Editing an antibody Fv against a ribosomal protein L7/L12 C-terminal domain-containing protein

The target, from Actinomycetota, possibly a single domain of the protein: MTSTNDIYERLGALEQLVKHLYERTGVPMPDLAAIARNEVSARVRELVASGNKIGAIKAYRDETNVDLATATRVIESLYA

The starting Fv: VH: EVQLQQSGPELVKPGASVKISCKASGYISDGPFSNWMKQSPEKSLEWIGEINARTGKTTDNQKFKAKATLTVDKSSSTAYMQLKSLTSEDSAVYYCARGLGLYWGQGTSVTVSS VL: DIVLTQSPASLAVSLGQRATISCRASESVAKDEYDVLQWYQQKPGQPPKVLIYANDTLQSGVPARFSGSGSGTDFSLNIHPVEEDDIAMYFCQQIAQYPYTFGGGTKLEIK

Here is the predicted structure of the unmutated complex.
């Protein structure tokens, strides 16, 4: 049975492995904390409010370096 | 891996109705927006409308408002489009899409024949 | 409605050369400092596949030989060098305002 501590230890190990893989490619690693919290900047919130989904997605990616699929999910989640 | 699975091809008579399904799975399956497109045999693409699965709100292309009705089933992550009063001009491949065109379903061929 | 006019309707290009496809909008597709225009590739029997979004941002997994440029109302998709795998239809789409609209398409062939 996997304990909560085991889960956190596995997540930490996976994050380090993912970081290593990104470093080998030269691609900047995404902001995992922003992804987990669905947090967006005031600029992104303004773009969402104006109905500019593509602008919001691009702005969010510029700020967090997440991939397009992740950015799309985050931005679309902000709509009622 | 994101997948959009559409229902199979339809061969129907004029005046009939069809209901096309589009089931999302994977990373974006819980996103609220589904878009629908029509591609005519001449390969032109037209946007039919968009539905927000969380609110049920649609934004319809006026050209298709009387032809197409968009609905969703939140519990199954499935979007639907009903086409009514079919004529030969409705014969086309219909696509659902998520993520503003990032992911497309495989298409559903509708053939209206006399 | 924003009308997108693609040209040419058909284009034949030698392997290794440059293909340029034009998309002209009847009004600006700029929204909040972004040109909200997308480019799609469609091969026979397949759904369209997004190549470029926000005019010039390449989708993951799309080769760097594809590029988008332009602003406001005049946009181009460039393919250089053209490879045999690039035989397809190409469409532009604007997502700046409802109703979303597509260009008429451009067929790319290898000569």
């Amino acid at each position: 049975m996997t304990s909560t501590n085991d889960i956190y230890e596995r997540l930490g190990a996976l994050e380090q492995l993912v970081k290593h893989l990104y470093e080998r490619t030269g691609v900047p690693m995404p902001d995992l904390a922003a992804i987990a919290r669905n947090e967006v900047s005031a600029r992104v919130r303004e773009l969402v409010a104006s109905g500019n989904k593509i602008g919001a997605i691009k702005a969010y990616r510029d700020e967090t370096n997440v991939d397009l699929a992740t950015a799309t999910r985050v931005i679309e989640s902000l709509y009622a | 891996e994101v997948q959009l699975q559409q229902s199979g091809p339809e061969l129907v008579k004029p005046g009939a109705s069809v209901k096309i399904s589009c089931k999302a799975s994977g990373y974006i399956s819980d996103g609220p927006f589904s878009n629908w497109m029509k591609q005519s045999p001449e390969k032109s693409l037209e946007w039919i409308g968009e539905i927000n699965a969380r609110t049920g709100k649609t934004t319809d292309n006026q050209k298709f408002k009387a032809k197409a009705t968009l609905t969703v089933d939140k519990s199954s992550s499935t979007a639907y489009m009903q086409l009514k009063s079919l004529t030969s001009e409705d014969s086309a491949v219909y696509y659902c899409a998520r993520g503003l065109g990032l992911y497309w379903g495989q298409g559903t061929s509708v053939t209206v024949s006399s | 409605d924003i009308v997108l006019t693609q040209s040419p309707a058909s284009l034949a290009v030698s392997l290794g050369q440059r293909a340029t496809i034009s998309c002209r909008a009847s009004e600006s597709v700029a929204k909040d400092e972004y040109d909200v225009l997308q480019w799609y590739q469609q091969k026979p029997g397949q759904p369209p596949k997004v190549l470029i979004y926000a005019n010039d941002t390449l989708q993951s997994g799309v080769p760097a030989r594809f590029s988008g440029s332009g602003s406001g109302t005049d946009f181009s998709l460039n393919i250089h060098p053209v490879e045999e795998d690039d035989i397809a239809m190409y469409f532009c789409q604007q997502i700046a305002q409802y109703p979303y609209t597509f260009g008429g398409g451009t067929k790319l062939e290898i000569k």

The site was largely helical, with the hydrophobic L47, I54, I57 and L68 lying among the basic R43, K53, K58, R61 and R73 and the acidic E76. Heavy-chain residues carry the prefix H:, light-chain residues L:, and target residues none; numbering is sequential along each chain, not an antibody scheme. All structures here were predicted, and every change in binding is a computational model's assessment of them, not a measurement. Each candidate was built from, and compared with, the best design so far, called the parent.

1. L:Y100G scored above the starting design and became the parent. The CDR-L3 tyrosine had only grazed K53, and glycine made no lasting contact. Elsewhere, L:Q38 came to rest against I54, L:Y53 against K58 and L:Q59 against L68. Removing the ring may have let the light chain settle differently, but any benefit appeared to be indirect.

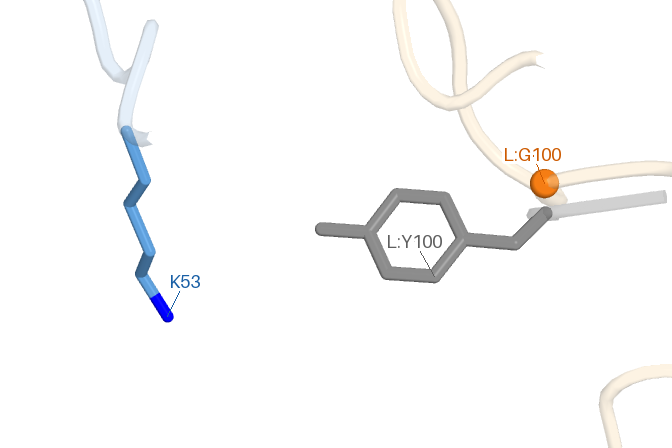
L:Y100G beside K53, with the old side chain in gray, the new one in orange and target residues in blue. Only one of the repeated predictions is pictured each time, with dashes for its possible hydrogen bonds; the text follows the consensus of the predictions, so the two can differ.

2. The predicted effect of H:G31F/H:L100M was positive, and both edits were kept. In CDR-H1, glycine had skimmed E76 and S77, whereas phenylalanine packed against A69, T72 and R73. In CDR-H3, methionine retained the leucine's contacts with K53 and I54 and exchanged I57 for T72. Covering more helix surface with nonpolar atoms plausibly outweighed a lost hydrogen bond from H:R54 to the Y79 backbone, though neither edit was tested alone.

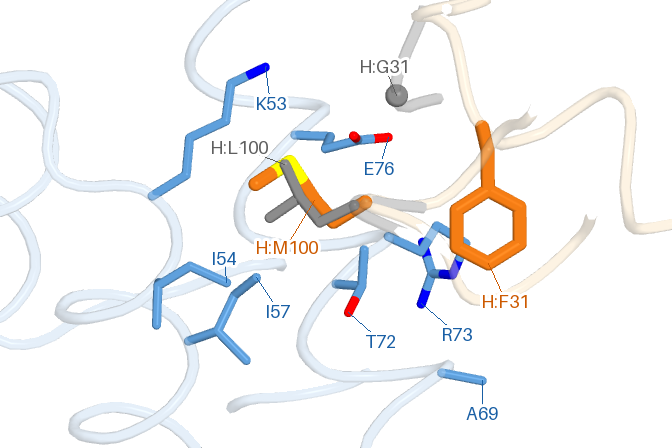
H:G31F and H:L100M with K53, I54, I57, A69, T72, R73 and E76.

3. L:V29L/L:V36S, both in CDR-L1, was superior by the score and was carried forward. L:29 had no stable target contact in either form, and serine lay against I54 as valine had, so the edited positions explained little. The gains were in the heavy chain: H:F33 reached A80, H:M100 reached I57, and H:R54 hydrogen-bonded to S77. L:D32 lost its backbone hydrogen bond to R43.

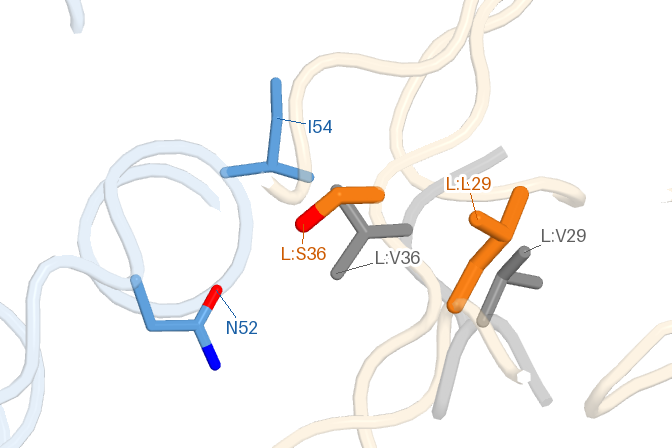
L:V29L and L:V36S with N52 and I54.

4. The reversal L:G100Y scored level with the parent, which stayed in place. The restored tyrosine again just brushed K53, and H:Y27 picked up contact with R73. Glycine's earlier advantage thus did not reappear in this background, a reminder that an edit's value can depend on the surrounding sequence.

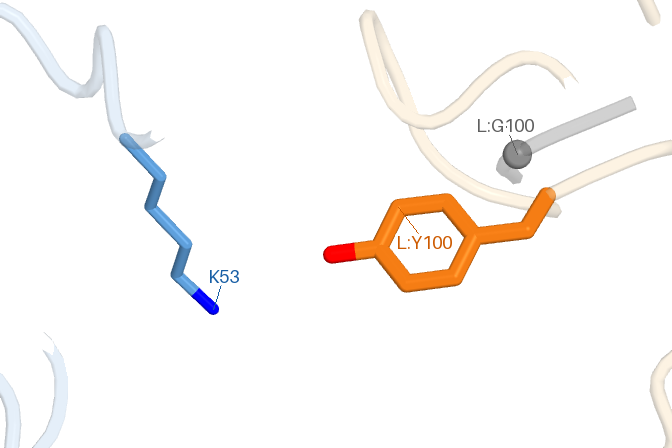
L:G100Y beside K53.

5. L:Y34D/L:G100Y was computed to be neutral and was not adopted. In CDR-L1, L:Y34 had hydrogen-bonded to R43 and packed on L47, G55 and K58. Aspartate kept G55, hydrogen-bonded to N52 and formed a salt bridge with K58, while neighboring L:D32 let go of L47 and S50. L:Y100 still only grazed K53 and had been neutral alone, so the new polar contacts probably made up for those lost.

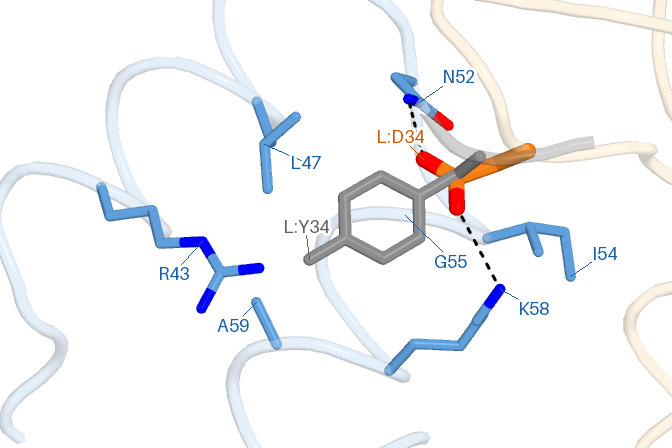
L:Y34D with R43, L47, N52, G55 and K58.

6. H:P32V/H:G99A scored below the parent and was discarded. The CDR-H1 proline had packed on E76 and A80; valine kept E76, adding a backbone hydrogen bond, but left A80. In CDR-H3, alanine was as marginal to T72 and E76 as glycine had been. H:F33 gained K53 and its own backbone bond to E76 but lost A80, and the H:R54–S77 and H:M100–T72 contacts disappeared. The new hydrogen bonds apparently did not repay these losses.

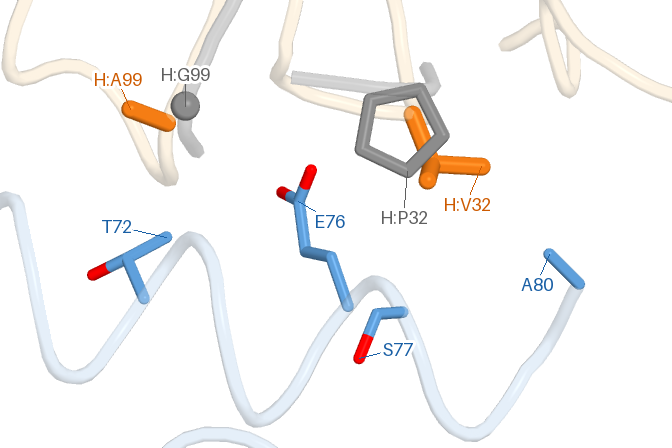
H:P32V and H:G99A with T72, E76, S77 and A80.

7. H:F31N/H:F33R was computed to be strongly unfavorable. Asparagine replaced the ring's packing on A69, T72 and R73 with a hydrogen bond to the A69 backbone. Arginine bonded to the backbones of E76 and Y79 but no longer packed on Y79 or A80. H:P32 also lost its contacts, and the acidic H:E50 ended up near the acidic E76. Polar groups seemed a poor substitute for aromatic cover here, although the cost could not be divided between the edits.

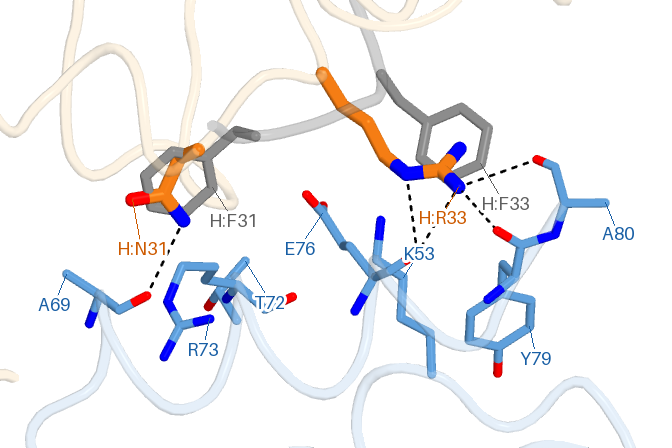
H:F31N and H:F33R with A69, T72, R73, E76, Y79 and A80.

8. H:P32V on its own was inferior by the score. Valine kept the proline's packing on E76 and A80 and added a backbone hydrogen bond to E76, while H:E50 gained a salt bridge with K53. Yet H:F33 again shifted from A80 toward K53, H:R54 again released S77, and H:M100 lost I57. Proline restricts the backbone, so it may have held CDR-H1 in a shape that suited nearby residues. This edit could by itself account for the decline in candidate 6.

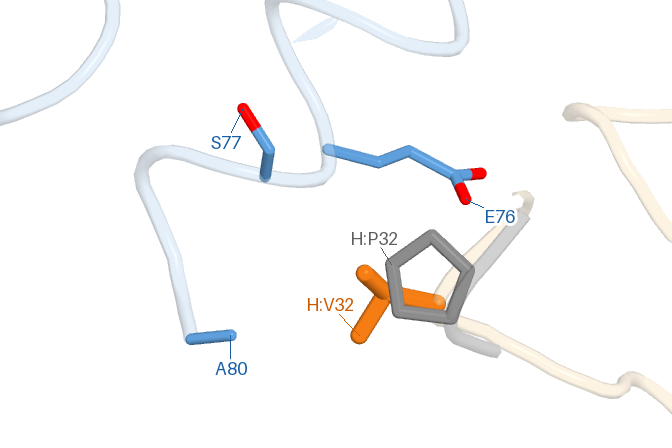
H:P32V with E76, S77 and A80.

9. L:Y98T made no appreciable difference to the score, and the parent was retained. This CDR-L3 tyrosine had sat at the fringe of K53, and threonine made no persistent contact. A large side chain that hardly meets the target may have little to lose.

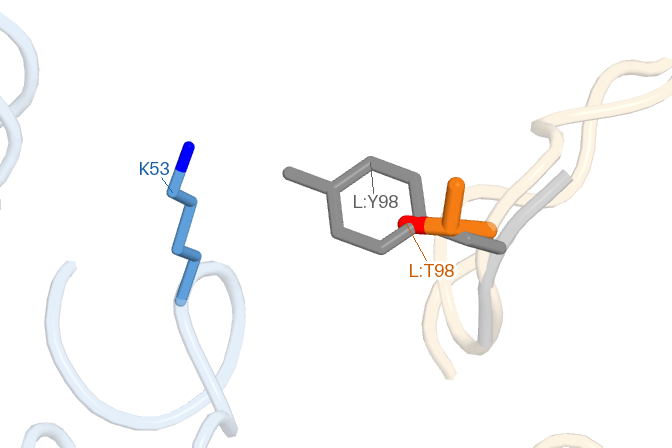
L:Y98T beside K53.

10. For H:F33Q/L:Q59P, the predicted effect was negative. Glutamine kept the phenylalanine's contact with E76 but not with Y79 or A80, and H:P32 lost A80 too. In CDR-L2, proline packed on L68 more closely than glutamine had, and L:D56 gained a salt bridge with K58. As in candidate 7, uncovering the end of the target's last helix was a likely cost, though the H:33 edit was not isolated.

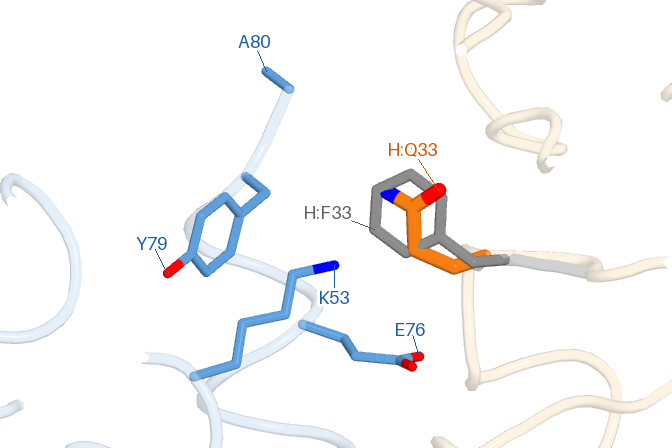
H:F33Q with K53, E76, Y79 and A80.

11. H:N52I/L:K31L scored about the same as the parent and was set aside. In CDR-H2, isoleucine turned a glancing contact with A80 into packing. In CDR-L1, leucine lost the lysine's hydrogen bond to the S50 backbone but kept the packing and the bond to N52, which used the antibody's main chain and so needed no lysine. L:Y98 gained a hydrogen bond to K53, while H:D30, H:R54 and H:L102 lost contacts. Gains and losses seemed to cancel.

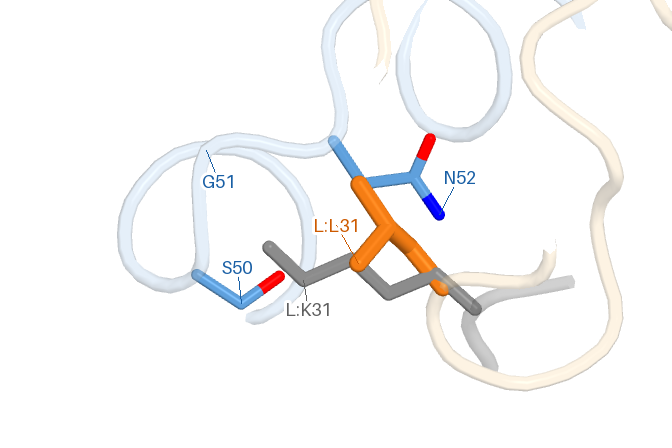
L:K31L with S50, G51 and N52.

12. L:E33D/L:Y53D was computed to be unfavorable. In CDR-L1, glutamate had formed a salt bridge with R43, which aspartate, one carbon shorter, did not reach. At framework position L:53, aspartate still touched L68 but lost the tyrosine's hydrogen bond to R61. L:K31 also lost its bond to S50. Negative charge near these arginines was apparently of little use without the length to meet them.

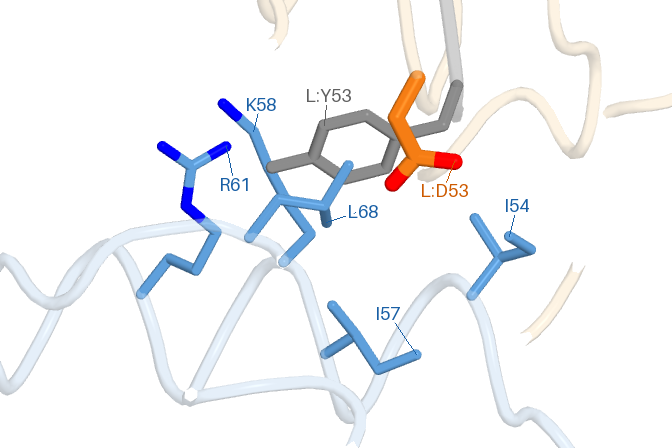
L:Y53D with I54, I57, K58, R61 and L68.

13. The single edit H:L102T scored below the parent. The CDR-H3 leucine had packed against L68, A69 and T72, whereas threonine only skimmed L68 and A69. H:Y103 gained contact with A69, but H:M100 lost E76. The shorter, more polar side chain probably left this largely nonpolar patch underfilled.

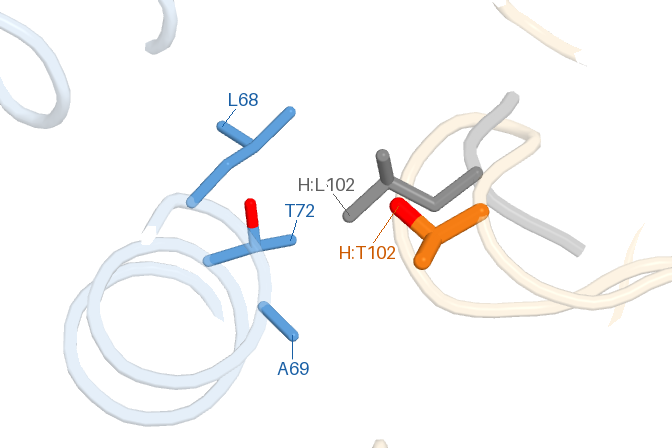
H:L102T with L68, A69 and T72.

14. H:D30S/L:I95L was superior by the score and became the parent. In CDR-H1, serine largely withdrew from R73, where aspartate had packed, and H:Y27 took up contact with that arginine. In CDR-L3, leucine packed on I54 just as isoleucine had. A better aromatic fit at R73 or a better shape against I54 might have helped, but the contacts did not settle which.

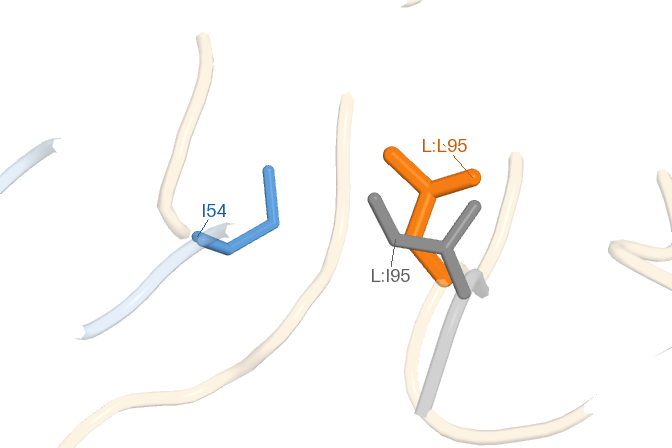
L:I95L against I54.

15. The predicted effect of L:Y34K/L:S36W was negative, so the parent stood. Lysine gave up the tyrosine's packing on L47, G55 and K58 and rested on N52. Tryptophan extended the serine's contact with I54 to I57, K58 and L68, but H:F33 lost A80 and H:M100 lost K53 and E76. The bulky ring may have displaced the heavy chain, and lysine may have been repelled near K58, where aspartate had been tolerated.

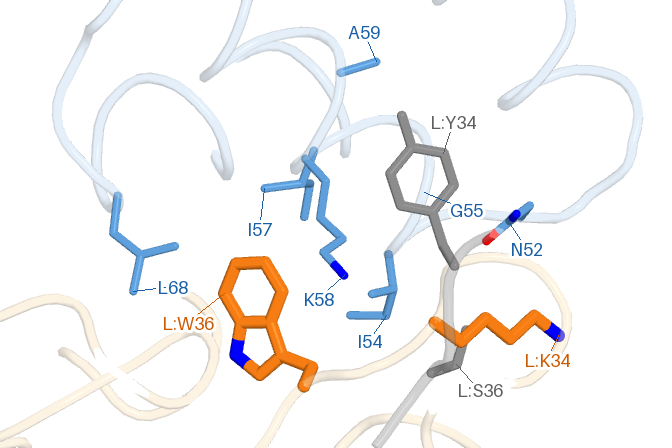
L:Y34K and L:S36W with N52, I54, G55, I57, K58 and L68.

The best design overall was candidate 14, carrying H:D30S/H:G31F/H:L100M and L:V29L/L:V36S/L:I95L/L:Y100G. It scored far above the starting Fv, and its interface was predicted with moderate confidence.

Its sequence: VH: EVQLQQSGPELVKPGASVKISCKASGYISSFPFSNWMKQSPEKSLEWIGEINARTGKTTDNQKFKAKATLTVDKSSSTAYMQLKSLTSEDSAVYYCARGMGLYWGQGTSVTVSS VL: DIVLTQSPASLAVSLGQRATISCRASESLAKDEYDSLQWYQQKPGQPPKVLIYANDTLQSGVPARFSGSGSGTDFSLNIHPVEEDDIAMYFCQQLAQYPGTFGGGTKLEIK

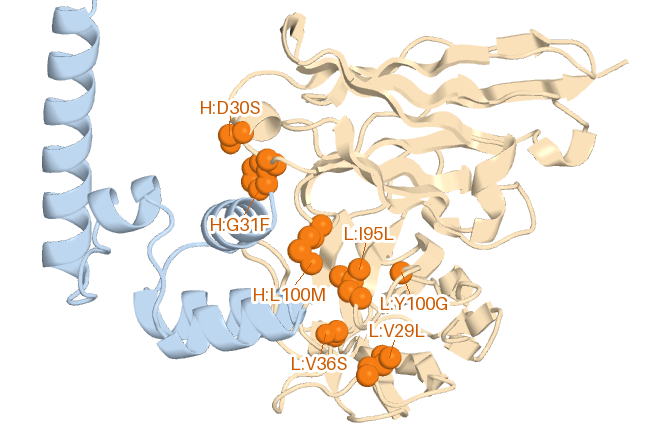
The whole final complex, with the target in pale blue, the Fv in pale orange and side chains that differ from the start as orange spheres.

For this target, the predictions favored nonpolar cover from the heavy chain: aromatic rings at H:31 against A69, T72 and R73 and at H:33 against E76, Y79 and A80, with proline between them. CDR-H3 was best served by methionine at H:100, spanning I54, I57 and T72, and leucine at H:102 over L68 and A69. Single edits supported H:P32 and H:L102; the other preferences came from paired edits.

In the light chain, the predictions favored leucine at L:95 and a small residue at L:36 beside I54, and side chains long enough to reach the arginines: glutamate at L:33 for R43 and tyrosine at L:53 for R61. L:D32 bonded to S50 and N52, L:34 accepted tyrosine or aspartate by K58, and L:98 and L:100 were tolerant. The changes to avoid, by these predictions, were polar replacements for the heavy chain's packing residues, loss of the proline, shortened partners for the arginines, and lysine at L:34 combined with bulk at L:36.